The target was a DUF4911 domain-containing protein: MQRPPVKYIVQIGDRYLSELIYYWLYYDKPCSLLYQSPQTEGVTAVKLVVDSDRAAEFLFRVKEKTGCKLYKVE

The starting binder was a nanobody, numbered sequentially along its chain: DVQLVESGGGLVQPGGSLRLSCAASGFTFSTYIMGWFRQAPGKEREFIGAIDWSGSSTWYAYSEKGRFTISRDNSKNTLYLQMNSLRPEDTAVYYCAAQDVNPNNPNPDLYWGQGTLVTVSS

All structures and binding outcomes here were predicted, with no measurements behind them.

## Mutant 1: positions 99 and 101

The binder received tyrosine in place of Gln99 and tryptophan in place of Val101, both in CDR3. The starting design had no reliable pose from which to read contacts. In the predictions, the pair appeared to compromise binding. The mutant also lacked a reliable pose, leaving the loss unexplained.

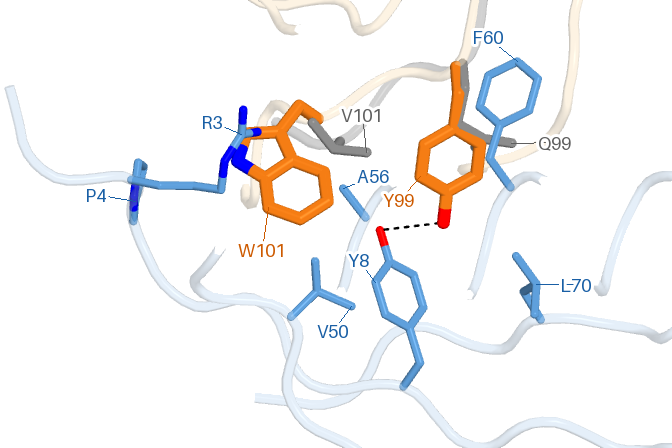
Tyr99 and Trp101 (orange) with the old side chains (gray) overlaid on the new pose, beside target residues (blue) including Tyr8, Phe60 and Leu70. Each close-up shows one of several predicted models, with close polar atoms joined by dashes; the text counts only contacts that most of the models share.

## Mutant 2: positions 105 and 109

CDR3 took serine in place of Asn105 and lysine in place of Asp109, whose contacts were likewise unknown. Against the running best, still the starting design, this was predicted to be a poorer binder. No dependable pose emerged to show why.

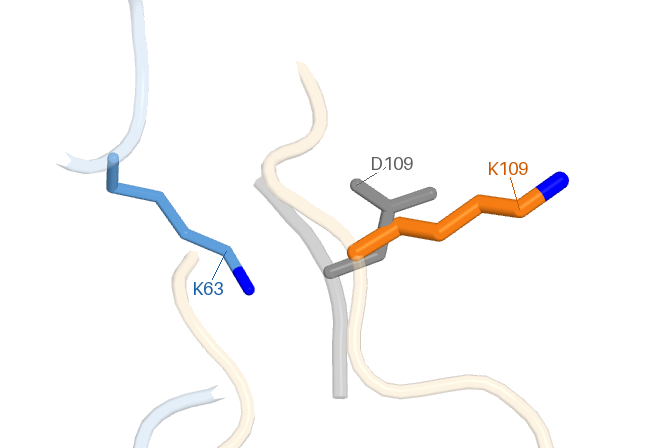
Lysine in place of Asp109, with target Lys63.

## Mutant 3: positions 53 and 108

This mutant had aspartate in place of Trp53 in CDR2 and asparagine in place of Pro108 in CDR3. It showed a predicted gain in affinity and became the running best. A credible pose now appeared: binder Asp53 formed a salt bridge with target Lys72, while Asn108 hydrogen-bonded to the target's Lys63 and Leu70 backbone and rested against its Lys69. Charge pairing and new hydrogen-bond donors, which proline lacks, may both have helped.

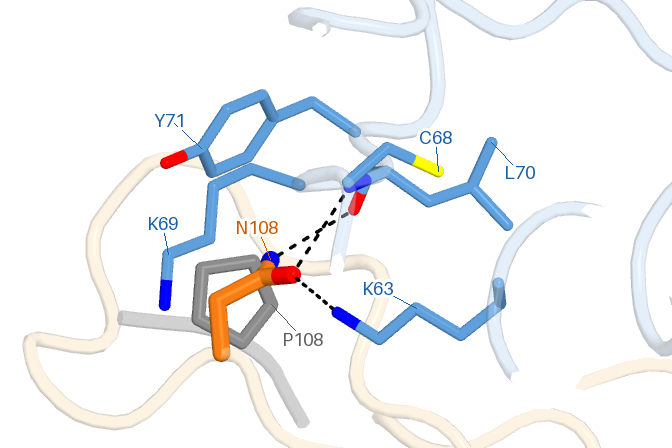
Asparagine in place of Pro108, with target Lys63, Lys69 and Leu70.

## Mutant 4: position 105

Serine in place of Asn105, which made no lasting target contact, was now tried alone. Computationally, it appeared neutral and was not kept. Serine also stayed clear of the target. This hinted that Lys109 had caused the loss in mutant 2, although the background differed.

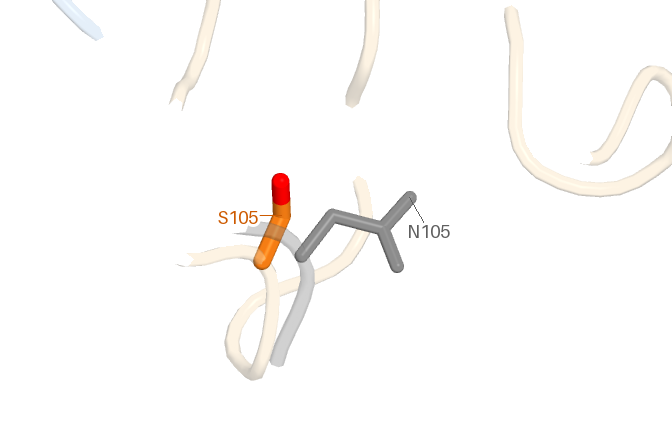
Serine in place of Asn105, with no target residue close enough to draw.

## Mutant 5: position 101

CDR3 received proline in place of Val101, which lay against target Tyr8, Leu70 and Lys72 and shared a backbone-to-backbone hydrogen bond with that lysine. The substitution was predicted to leave a far poorer binder, with no reliable pose. Proline lacks an amide hydrogen and constrains the chain, so it probably disrupted pairing with the target strand.

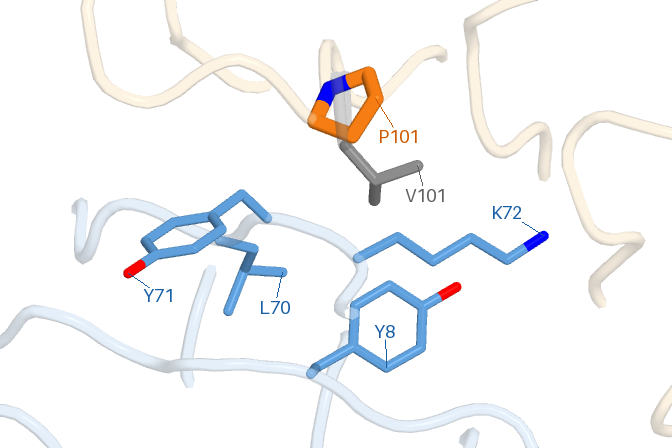
Proline in place of Val101, with target Tyr8, Leu70, Tyr71 and Lys72.

## Mutant 6: positions 56 and 100

The binder took isoleucine in place of Ser56, a CDR2 residue without steady contacts, and asparagine in place of Asp100, which grazed target Leu70 from CDR3. Computed affinity was essentially unchanged, and neither was retained. Ile56 only brushed target Pro4 and Asn100 still grazed Leu70, suggesting that both were peripheral.

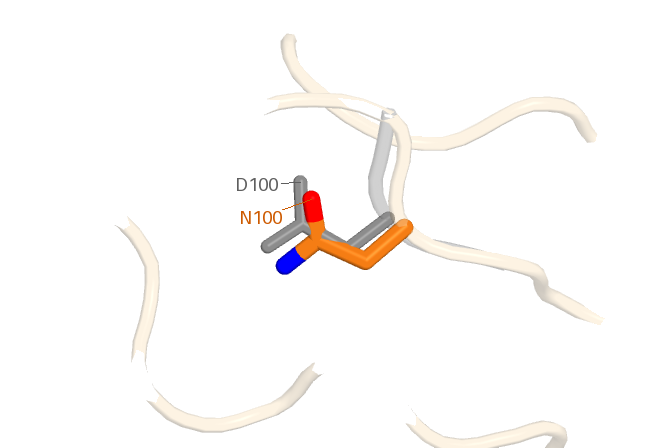
Asparagine in place of Asp100, with no target residue close enough to draw.

## Mutant 7: positions 53 and 101

Serine in place of binder Asp53 accompanied proline in place of Val101; both old residues engaged target Lys72. In the predictions, the pair appeared to compromise binding severely, and the pose became uncertain. Proline alone had already been very damaging, so serine's effect could not be judged.

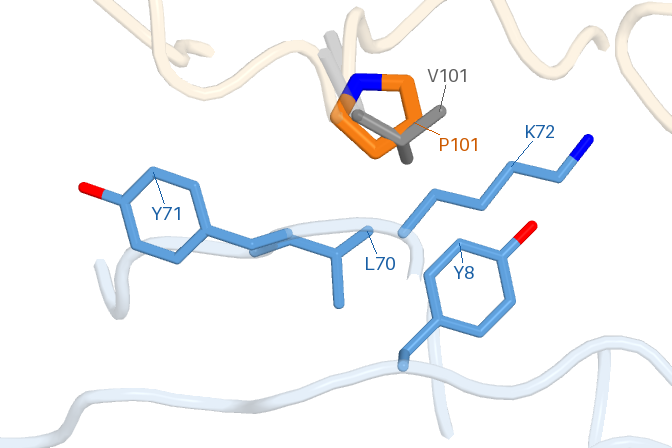
Proline in place of Val101, with target Tyr8, Leu70, Tyr71 and Lys72.

## Mutant 8: positions 56 and 109

This mutant carried aspartate in place of the unengaged Ser56 and glutamate in place of Asp109, which skimmed target Lys63. It was predicted to bind about as well as the running best, which stood. Asp56 met target Pro4 and binder Ser57 hydrogen-bonded to that proline's backbone, while Glu109 stayed marginal. Lost packing elsewhere, including that of binder Ala97 and Leu110 on target Phe60, may have offset the gains.

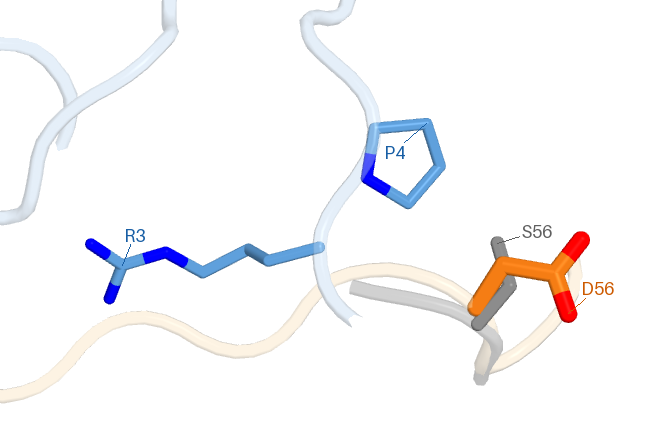
Aspartate in place of Ser56, with target Arg3 and Pro4.

## Mutant 9: position 56

Threonine stood in place of Ser56, which had no steady partner. The binder showed no clear change in predicted affinity, and serine stayed. Thr56 only brushed target Pro4. With hydrophobic, acidic and polar replacements all tolerated, this position seemed to contribute little.

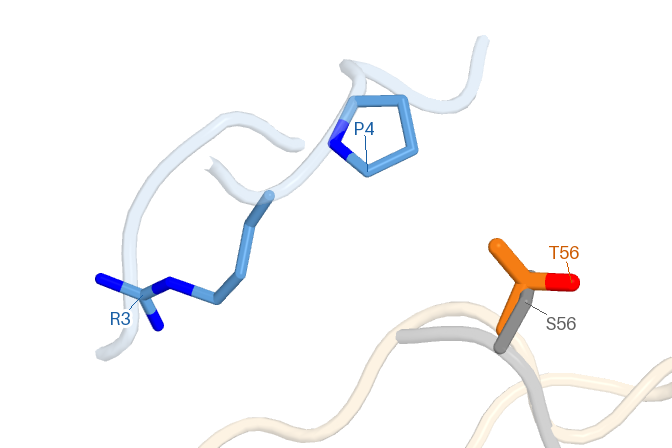
Threonine in place of Ser56, with target Arg3 and Pro4.

## Mutant 10: positions 54 and 108

CDR2 took aspartate in place of Ser54, which lacked stable contacts, and CDR3 took serine in place of Asn108, which touched target Lys63, Lys69 and Leu70. As modelled, the pair appeared to boost binding, and both were carried forward. Asp54 added a salt bridge to target Lys72. Ser108 kept the backbone hydrogen bond to Lys63 and the Lys69 contact but lost asparagine's other hydrogen bonds. The added charge pair was a plausible cause, though neither substitution was isolated.

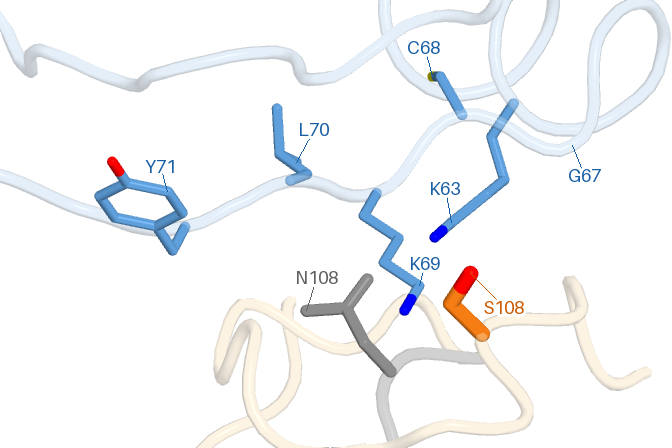
Serine in place of Asn108, with target Lys63, Lys69 and Leu70.

## Mutant 11: positions 59 and 108

The substitutions were valine in place of Trp59, a CDR2 residue covering target Val6, Val50, Asp53 and Ala56, and aspartate in place of Ser108, which met target Lys63 and Lys69. They were predicted to leave a far poorer binder than the running best. No trustworthy pose remained. Losing the broad indole ring probably mattered, though aspartate could have contributed.

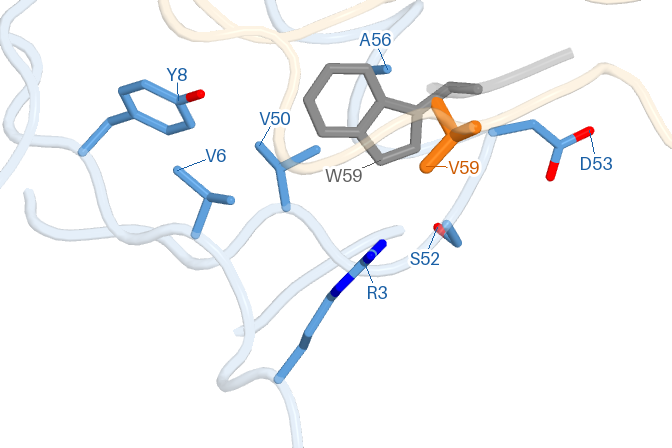
Valine in place of Trp59, with target Val6, Val50, Asp53 and Ala56.

## Mutant 12: position 33

CDR1 received leucine in place of Ile33, which rested on target Tyr8 and Phe60. This binder showed a large gain in predicted affinity and became the running best. Leu33 lay against Leu59 and Phe60 of the target helix. CDR3 contacts also shifted: Pro106 met target Leu70 and Tyr71, while Gln99, Pro103 and Ser108 gave up contacts. Leucine branches farther from the backbone than isoleucine, which may have suited this hydrophobic surface better.

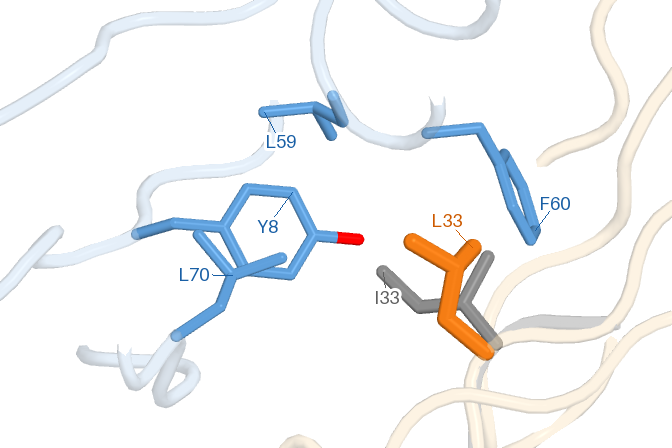
Leucine in place of Ile33, with target Tyr8, Leu59, Phe60 and Leu70.

## Mutant 13: position 59

Valine in place of Trp59, which still covered target Val6, Val50, Asp53 and Ala56, was tried alone. Computationally, it appeared to compromise binding severely. Val59 reached only target Ser52 and Asp53, and the flanking binder residues Thr58 and Tyr60 lost their backbone hydrogen bonds to the target. Valine was probably too small to span the patch.

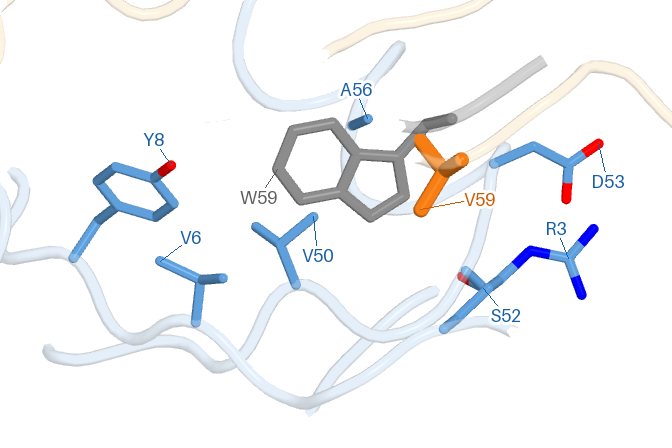
Valine in place of Trp59, with target Val6, Val50, Ser52 and Asp53.

## Mutant 14: positions 34 and 97

The binder took glycine in place of Met34 in CDR1 and leucine in place of Ala97 in CDR3. Methionine had grazed target Phe60, and alanine had packed against it. The result was predicted to be a far poorer binder. Leu97 still met Phe60 and Gly34 made no steady contact, but binder Leu33 and Gln99 lost their links to target Leu59, and Asp54 lost its salt bridge. Crowding by leucine or loosening of the fold by glycine could have been responsible.

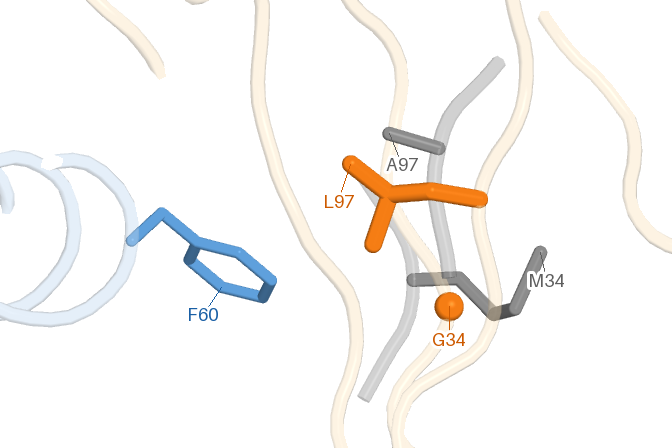
Glycine in place of Met34 and leucine in place of Ala97, with target Phe60.

## Mutant 15: positions 34 and 108

Aspartate in place of Met34, at the edge of target Phe60, came with histidine in place of Ser108, by now only lightly touching target Lys63 and Gly67 through Lys69. The binder showed a loss of predicted affinity. His108 gained hydrogen bonds to target Lys63 and Leu70, yet the Asp54 salt bridge and some packing on the target helix disappeared. Position 34 usually faces the nanobody core, where a charge may have been disruptive, but the two effects were not separated.

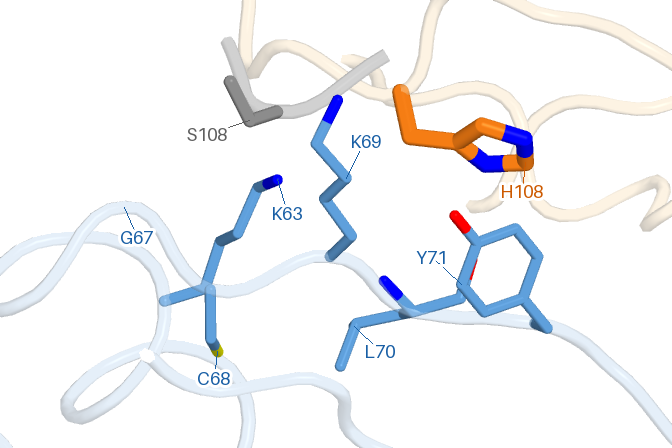
Histidine in place of Ser108, with target Lys63, Lys69, Leu70 and Tyr71.

## Mutant 16: positions 35 and 54

This mutant had alanine in place of Gly35, which skimmed target Phe60 from CDR1, and glutamate in place of Asp54, which paired with target Lys72. In the predictions, the pair appeared neutral and was not kept. Glu54 preserved the salt bridge, suggesting that charge mattered more than length. Ala35 settled against Phe60, while binder Leu33 left target Leu59.

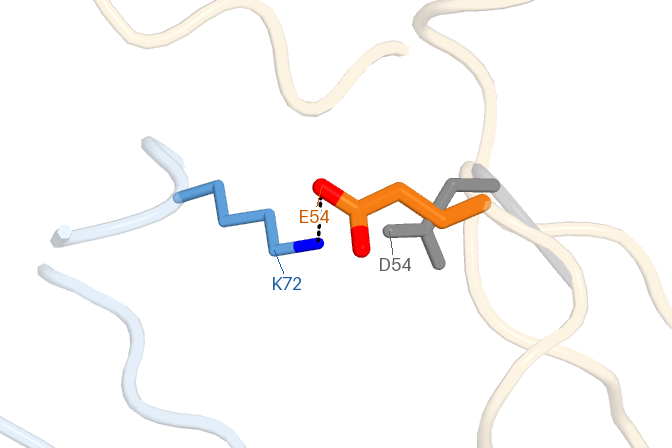
Glutamate in place of Asp54, with target Lys72.

## Mutant 17: positions 52 and 54

CDR2 received glycine in place of Asp52 and threonine in place of Asp54; both aspartates had formed salt bridges with target Lys72. Against the running best, this was predicted to be a poorer binder. Gly52 made no lasting contact and Thr54 only brushed the lysine. The lost charge pairing was the likely cause, though packing elsewhere also shifted.

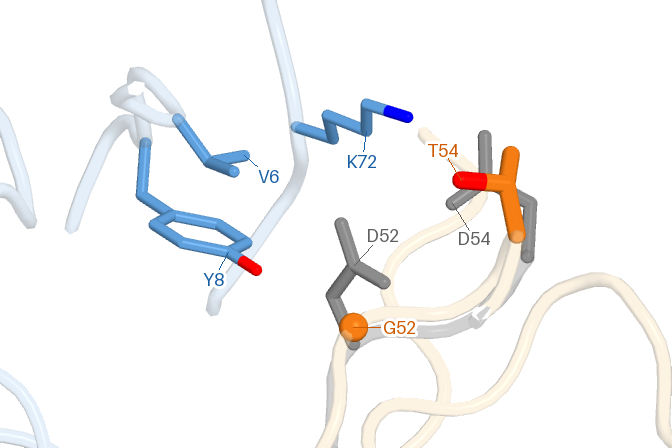
Glycine in place of Asp52 and threonine in place of Asp54, with target Val6, Tyr8 and Lys72.

## What the predictions favored

The best design was mutant 12, predicted to bind far better than the start. It carried Leu33, Asp53, Asp54 and Ser108.

Its sequence was: DVQLVESGGGLVQPGGSLRLSCAASGFTFSTYLMGWFRQAPGKEREFIGAIDDDGSSTWYAYSEKGRFTISRDNSKNTLYLQMNSLRPEDTAVYYCAAQDVNPNNPNSDLYWGQGTLVTVSS

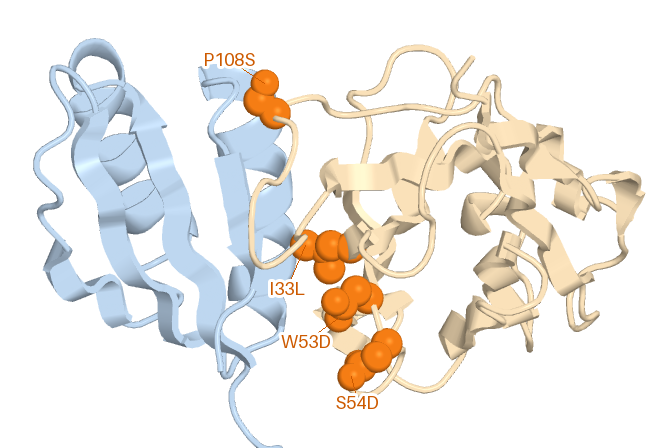
The final complex, with the target pale blue, the binder pale orange and side chains differing from the start as orange spheres.

The predictions favored close packing around the target helix bearing Phe60, supplied by binder Leu33, Phe37, Ala97, Gln99 and Leu110. Shape counted here, with leucine much preferred to isoleucine at 33. They also favored a broad aromatic side chain at binder position 59, a valine at 101 able to pair with the target backbone, and acidic side chains at 52 through 54 around target Lys72. Binder positions 56 and 105 tolerated change without benefit.

The clearest things to avoid were proline at 101 and a small side chain such as valine at 59. Paired substitutions argued less directly against stripping acids from CDR2, glycine or aspartate at 34, added bulk at 97, 99 or 101, and lysine at 109.